# Reshaping a nanobody against a Litorivicinus lipolyticus transporter

Our target was a protein from Litorivicinus lipolyticus annotated as a transporter, or possibly one domain of it. The site combined helical surfaces, neighbouring loops and a strand with backbone available for hydrogen bonding.

The target sequence: MLLGLDPRLSPDLLHALASMGHGDSIALVDANYPAAAQATRLICARGFGLIDALQAVQSLLPLESASMPNAERPIHQKIQQCCKISVAPLPDSEFYSAVRGCFAIVATGAPELYGNVVLTKAAIGS

The starting nanobody: QVQLQQSGGGLVQAGGSLRLSCAASGRTSSIKFIGWFRQAPGKEREFVGGIFWKDDATTYADSVRGRFTISRDDAKATVYLQMNSLKPEDTAVYYCATLLGIDMSRIAREYDIWGQGTQVTVSS

Predicted complex (target, then binder):
């Protein structure tokens, strides 16, 4: 555990976040998502729900955009309430194409169907 | 800390089969995933497939899905790559590898520990 970091940020997750460039994306996906089959880079965080993972990641990752499935489930309201920026609901084909294009996929233990979000890294500057 | 020793390989006719082995030794409790890569002459190392150490879940590149099968013998700390329906384009040096950082990657440069490589040649 390090001072000033959310304790849910594992060394593996920290390494992935630090390796992302401006405009790279990271997906946080539910337990049913076929992450191992689709990920270029996979980080397992099965001990966390989706909202836990979102809170941890956004505590460190500067965000320029975010998207989620347009399924209007209770988890999607929670994602909007939790995320520091507006989260765009996207059609399934567009959203899951974005997941497959991400720098990394974080496989959570979230039980909610369609409990997925894609976060895109902003530039750090000023 | 972790060492990977490969065996198997050789020359086989198109349509044939081969089984490669990758035996892990040392601090095997640190292994999360064993990946298989291959490198044809003049090309970069290409992800073939791999197996998660904890639950034996597997993943494959599209080019080998349905033809190659990866399995693990926990008692021997050994991973197997069963290659069926081999084609001349499968000719390459095959490597097993493991990484120390994230849980899995399809990117060869992210792997820290490599086996010595095994030549597979598929004749037409």
């Amino acid at each position: 555990m390090l001072l000033g970091l959310d304790p849910r940020l594992s060394p593996d997750l920290l390494h992935a976040l630090a390796s992302m460039g401006h405009g790279d994306s990271i997906a946080l996906v539910d337990a049913n998502y076929p992450a191992a089959a689709q990920a270029t880079r996979l980080i397992c965080a099965r001990g966390f729900g989706l909202i836990d993972a979102l809170q941890a990641v956004q505590s460190l990752l500067p965000l320029e955009s975010a998207s989620m499935p347009n399924a209007e489930r209770p988890i999607h309201q929670k994602i909007q309430q939790c995320c520091k920026i507006s989260v765009a609901p996207l059609p399934d084909s567009e959203f899951y194409s974005a997941v497959r294009g991400c720098f990394a996929i974080v496989a959570t233990g979230a039980p909610e169907l369609y409990g997925n979000v894609v976060l895109t890294k902003a530039a750090i500057g000023s | 800390q972790v060492q990977l020793q490969q065996s198997g390989g050789g020359l086989v006719q198109a349509g044939g089969s081969l089984r490669l082995s990758c035996a892990a030794s040392g601090r095997t409790s640190s292994i999360k995933f064993i990946g298989w890569f291959r490198q044809a002459p003049g090309k970069e190392r290409e992800f073939v497939g791999g197996i998660f150490w904890k639950d034996d879940a597997t993943t494959y590149a599209d080019s080998v899905r349905g033809r190659f099968t990866i399995s693990r013998d926990d008692a021997k700390a050994t991973v197997y790559l069963q290659m069926n329906s081999l084609k001349p384009e499968d000719t390459a040096v095959y490597y097993c590898a493991t990484l120390l950082g994230i849980d899995m990657s399809r990117i060869a440069r992210e792997y820290d520990i490599w086996g010595q490589g095994t030549q597979v040649t598929v004749s037409s």

Every structure and outcome I describe was computed, not measured. Numbering is sequential along each chain and follows no antibody scheme.

At the outset, the binder's CDR3 loop lay against target residues Thr40 to Cys44. CDR2 touched target Ala36 and Leu42, while Lys32 in CDR1 formed a salt bridge with target Asp12. A script chose the replacements, always applying them to the best design so far, which I call the template.

## 1. D103N

Let's begin in CDR3 with D103N. Binder Asp103 hydrogen-bonded to the backbones of target Leu42 and Cys44, but sat near another negative charge, target Asp12.

When binding was examined, the prediction was a loss relative to the template. No reliable pose emerged, so I can only infer that the carboxylate was worth more than any repulsion it caused.

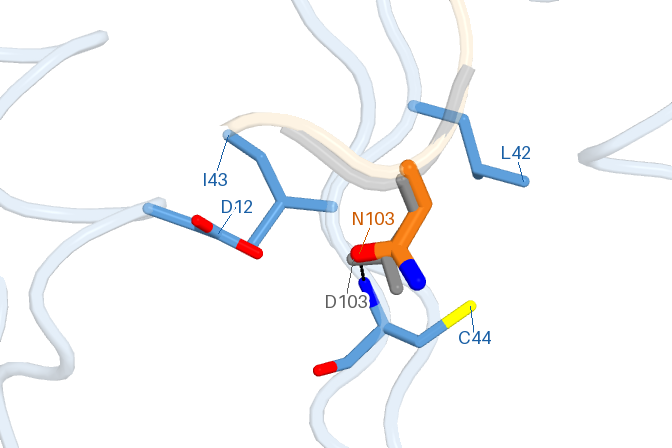
D103N beside target Asp12, Leu42, Ile43 and Cys44, with the old side chain gray, the new one orange and the target blue. Each close-up shows one of several predicted models, with close polar atoms joined by dashes; the text follows the consensus of the predictions, so the two can differ.

## 2. R106F

R106F put a ring in place of binder Arg106, which hydrogen-bonded to the target backbone at Ala37, Ala39 and Thr40.

Predicted affinity decreased relative to the template. The variant's placement was uncertain, but a phenylalanine side chain cannot donate hydrogen bonds to backbone carbonyls, which may explain the loss.

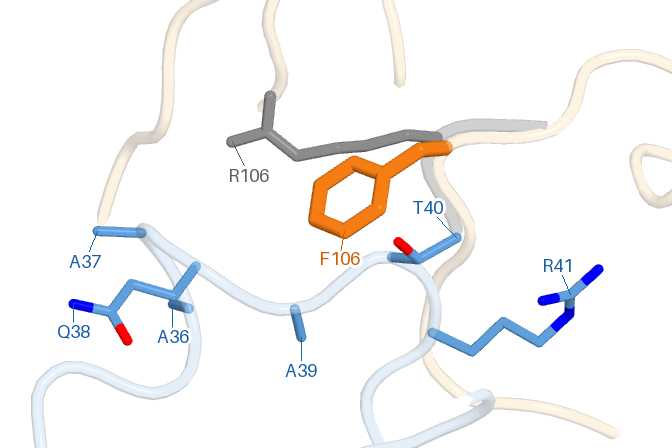
R106F laid onto the template's pose, with target Ala36 through Arg41.

## 3. G101K

G101K added a long, positive side chain at binder Gly101, which only grazed target Asp12.

With this replacement, the interaction was predicted to be disfavoured. You might have expected a salt bridge, but without a trustworthy pose, the contacts offered no explanation.

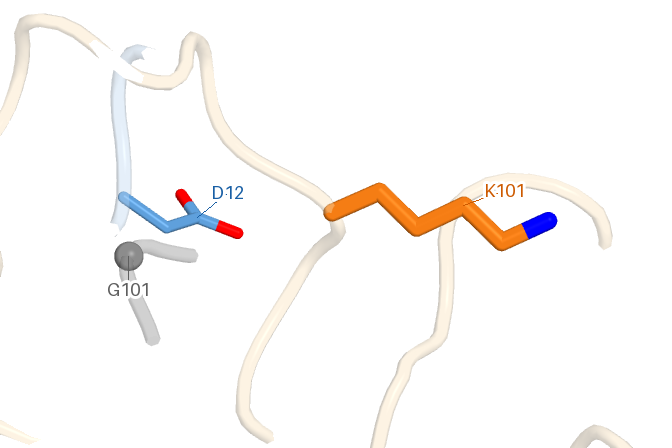
G101K laid onto the template's pose, near target Asp12.

## 4. G101H+I102F

G101H+I102F changed that same glycine together with binder Ile102, which rested against target Asp12, Arg41 and Ile43.

As I read the prediction, this was a large gain for binding, and the design became the template. His101 met target His15, while Phe102 covered target His15, Ala16, Arg41 and Ile43. Binder Arg106 also gained a hydrogen bond to the backbone of target Ala36. The rings plausibly filled space between helix and strand, though I cannot credit either replacement alone.

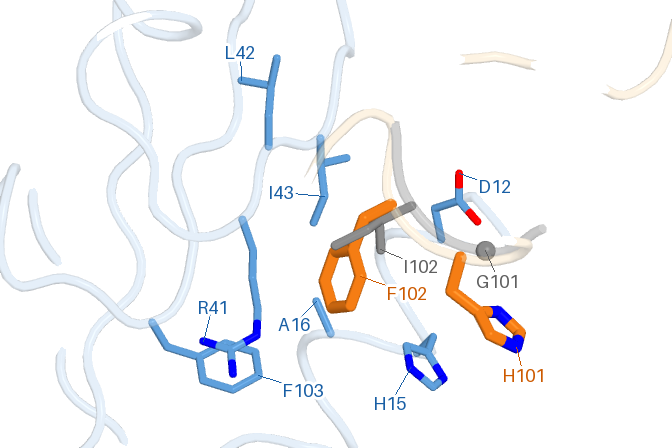
G101H+I102F with target Asp12, His15, Ala16, Arg41, Leu42, Ile43 and Phe103.

## 5. D103F

D103F returned to binder Asp103, which now lay against target Ile43 and Cys44 and retained its hydrogen bonds to Leu42 and Cys44.

In the model, this variant performed far worse than the template. Phe103 contacted target Leu42, Ile43 and Cys44 and kept the backbone bond to Leu42, but lost the bond to Cys44. Binder Arg109 also came near the similarly charged target Arg41. Hydrophobic contact apparently could not compensate.

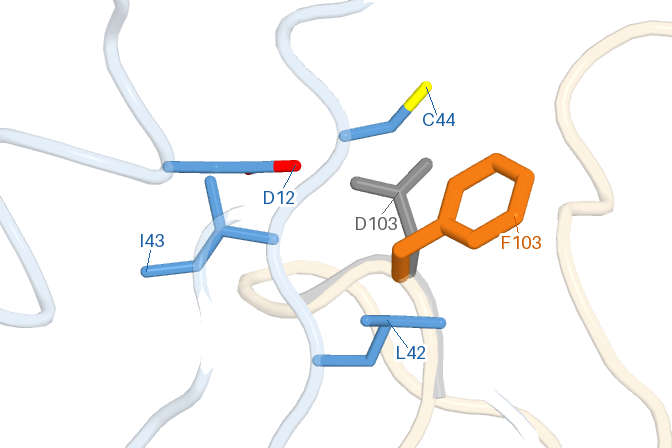
D103F with target Asp12, Leu42, Ile43 and Cys44.

## 6. D103L

D103L placed a nonaromatic hydrophobe where binder Asp103 met the strand from target Leu42 to Cys44.

The computed result for binding was a loss relative to the template. Leu103 touched only target Leu42, keeping that backbone bond. Since asparagine, phenylalanine and leucine all fell short, I suspect the charged aspartate was the best hydrogen-bond acceptor for the Cys44 backbone.

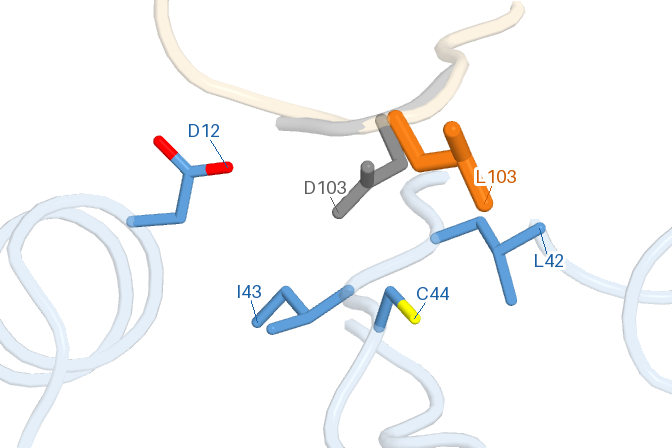
D103L with target Asp12, Leu42, Ile43 and Cys44.

## 7. L100I

L100I moved the side-chain branch of binder Leu100, a residue in only glancing contact with target Asp12.

Predicted affinity fell far below the template's. The variant could not be placed with confidence, and leucine's marginal contact did not explain so large a drop.

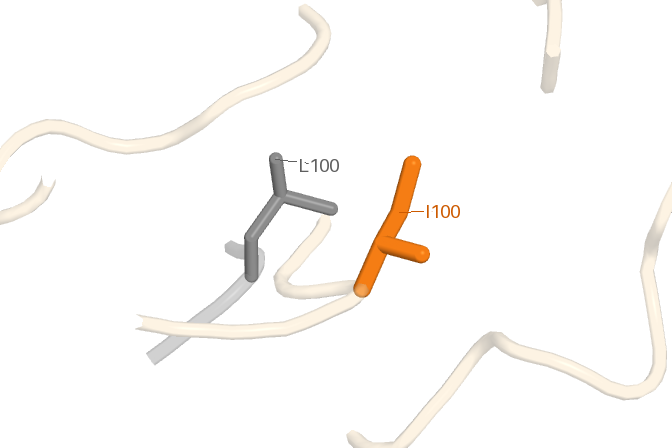
L100I laid onto the template's pose, with no target residue close enough to draw.

## 8. E110D

E110D shortened binder Glu110, which leaned on target Arg41 and formed a salt bridge with it.

Here the modelled interaction was favoured, and E110D joined the template. Asp110 kept the salt bridge without the packing, while binder Asp103 gained packing against target Leu42. Perhaps the shorter acid let the loop settle better along the strand.

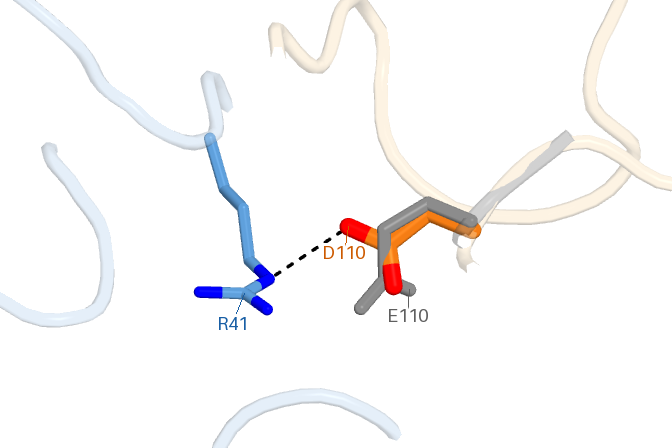
E110D with target Arg41.

## 9. T59Y

Over in CDR2, T59Y enlarged binder Thr59, which by then scarcely reached target Ala36 and Ala37.

I read T59Y as a predicted gain for binding, and it was carried forward. Tyr59 lay against both alanines, and binder Asp110 picked up packing with target Arg41. Small alanine side chains leave a shallow surface, which the broad ring probably covered better.

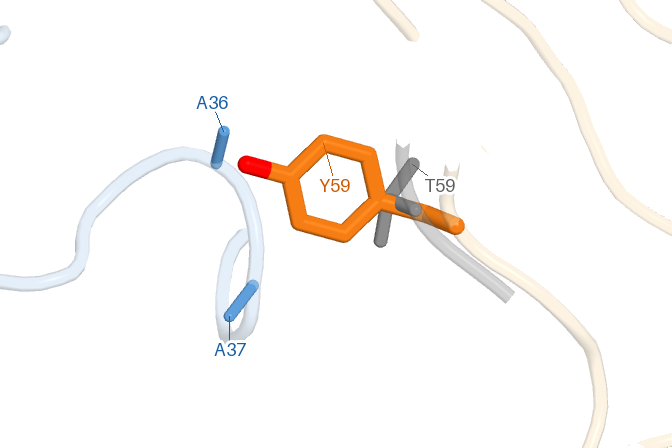
T59Y with target Ala36 and Ala37.

## 10. Y59T+F102E

Y59T+F102E exchanged two binder rings: Tyr59, on those alanines, and Phe102, which now touched target His15, Ala16, Arg41, Ile43 and the target's own Phe103.

Against the target, this design was predicted to perform far worse than the template. Thr59 merely brushed Ala36, Glu102 held only Ile43, and binder Asp110 lost its packing with Arg41. Both patches thinned, so this design alone could not apportion the damage.

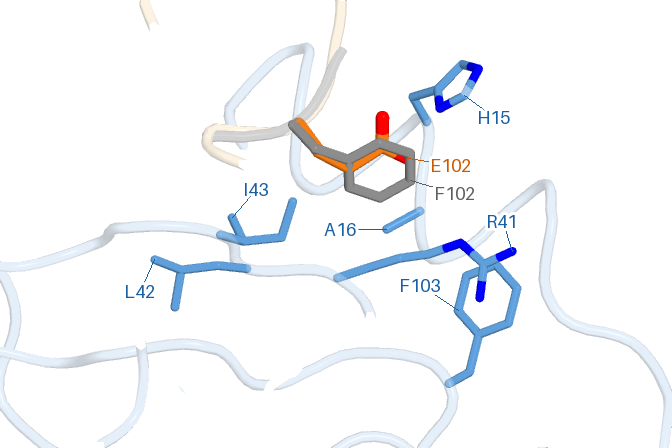
The F102E replacement of this pair, with target His15, Ala16, Arg41, Leu42, Ile43 and Phe103.

## 11. F102E

F102E alone left Tyr59 in place and changed binder Phe102, the ring spanning the target's helix and strand.

Examined for binding, it gave a large computed loss relative to the template. Glu102 again contacted only target Ile43; binder Asp103 lost its packing with Ile43, and Asp110 its packing with Arg41. So this replacement was damaging by itself, probably because a carboxylate suited the partly hydrophobic patch poorly, even with an arginine nearby.

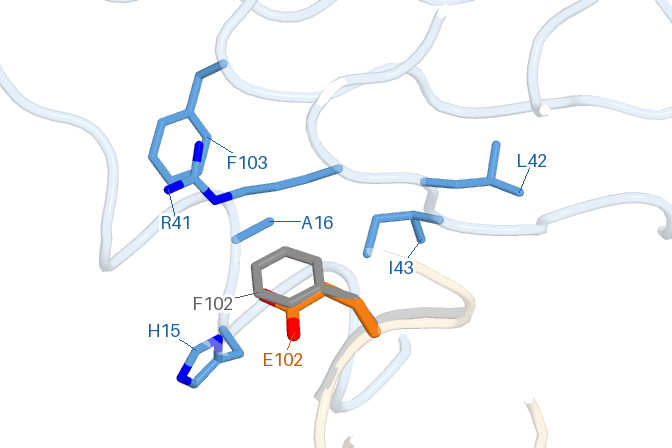
F102E with target His15, Ala16, Arg41, Leu42, Ile43 and Phe103.

## 12. L100G

L100G removed the side chain of binder Leu100, still just skimming target Asp12.

Predicted affinity roughly matched the template's, so leucine stayed. Gly100 made no lasting target contact. Binder Phe102 gained a hydrogen bond from its backbone to target Asp12 but lost target Phe103, and binder Asp103 lost its packing with Ile43. Those shifts may have cancelled out.

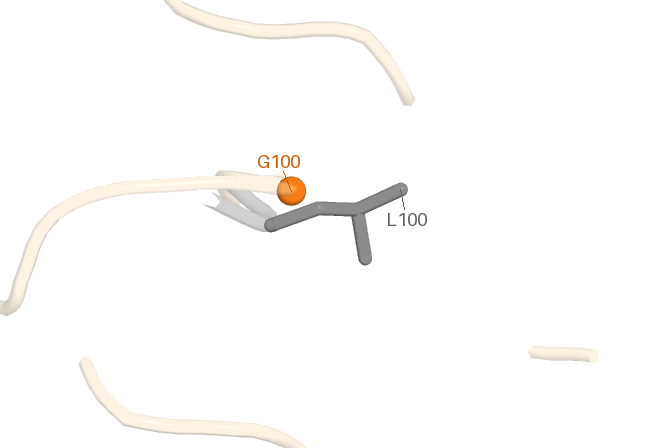
L100G, with no target residue close enough to draw.

## 13. L100V

L100V trimmed that same binder leucine, at the fringe of target Asp12.

The modelled interaction was essentially unaffected, and the template stood. Val100 touched Asp12 just as lightly. Notice that valine branches like isoleucine, so branching alone could not explain the L100I result.

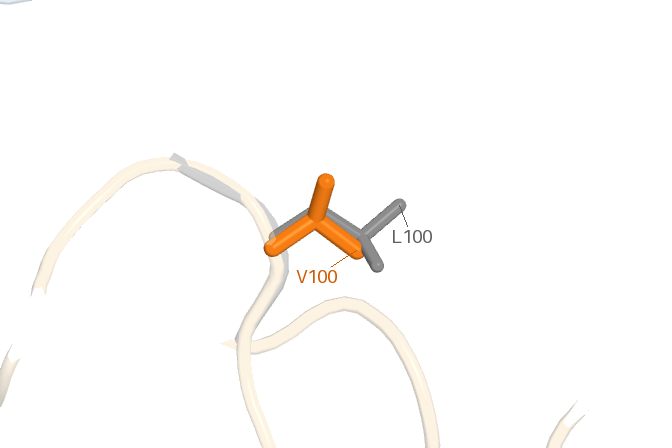
L100V, with no target residue close enough to draw.

## 14. M104T

M104T put a short, polar residue at binder Met104, which nestled against target Ala36 and Leu42 and paired backbones with Leu42.

To my eye, the prediction showed a large loss for binding. Thr104 kept both Leu42 interactions but no longer reached Ala36, and binder Arg106 lost its hydrogen bond there. Methionine's nonpolar reach seemed to matter.

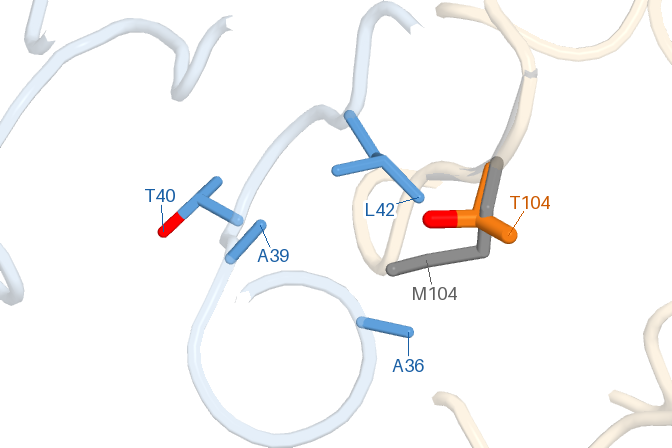
M104T with target Ala36, Ala39, Thr40 and Leu42.

## 15. M104I

M104I introduced a branched hydrophobe where binder Met104 bridged target Ala36 and Leu42.

This variant was computed to perform worse than the template. Ile104 kept methionine's contacts, but binder Phe52 lost Ala36 and Leu42, and binder Asp103 lost target Ile43. I suspect that flexible, unbranched methionine accommodated its neighbours better than isoleucine or threonine did.

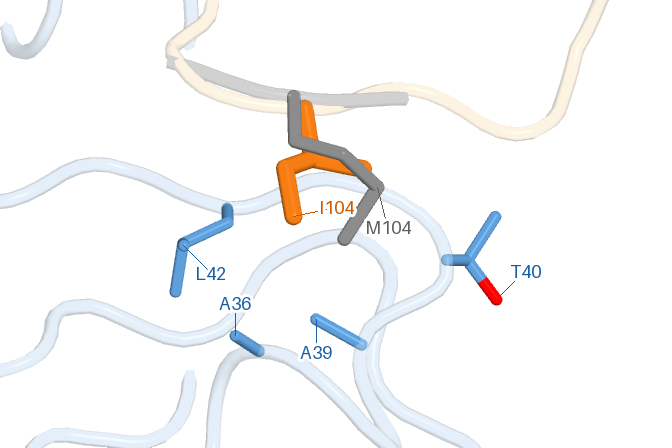
M104I with target Ala36, Ala39, Thr40 and Leu42.

## What this target wanted from a binder

The best design was T59Y+G101H+I102F+E110D. It had a confidently modelled interface and was predicted to bind far better than the starting nanobody.

Its sequence: QVQLQQSGGGLVQAGGSLRLSCAASGRTSSIKFIGWFRQAPGKEREFVGGIFWKDDATYYADSVRGRFTISRDDAKATVYLQMNSLKPEDTAVYYCATLLHFDMSRIARDYDIWGQGTQVTVSS

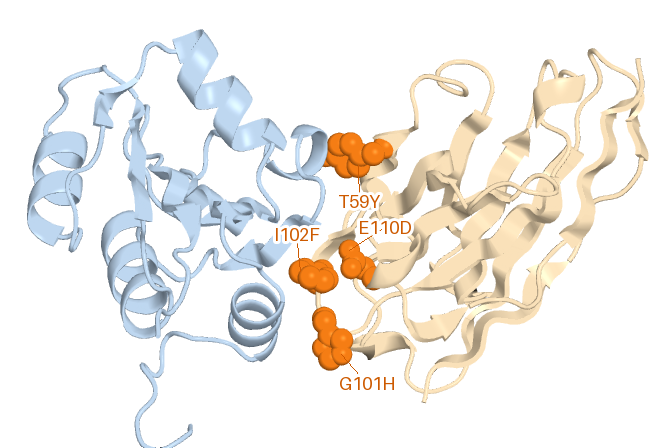
The final complex, with the target pale blue, the binder pale orange and the side chains that differ from the start as orange spheres.

So what should you take home? The predictions favoured a CDR3 hydrogen-bonded along the target's backbone, with aspartate at binder position 103, flexible methionine at 104 and arginine at 106. Around that core, they favoured rings: Phe102 between helix and strand, Tyr59 over the target's alanines, and His101 against target His15, although that histidine was never tested alone. A short acid at 110 suited target Arg41. Binder Lys32, Phe52 and Ile107 also made contacts but were never varied.

The predictions argued against an acid at binder position 102, lysine at 101, phenylalanine at 106, and threonine or isoleucine at 104. Position 100 tolerated glycine and valine, but not isoleucine. And they favoured keeping Asp103 despite the like charge beside it, so before you remove an apparent repulsion, look at the hydrogen bonds that residue makes.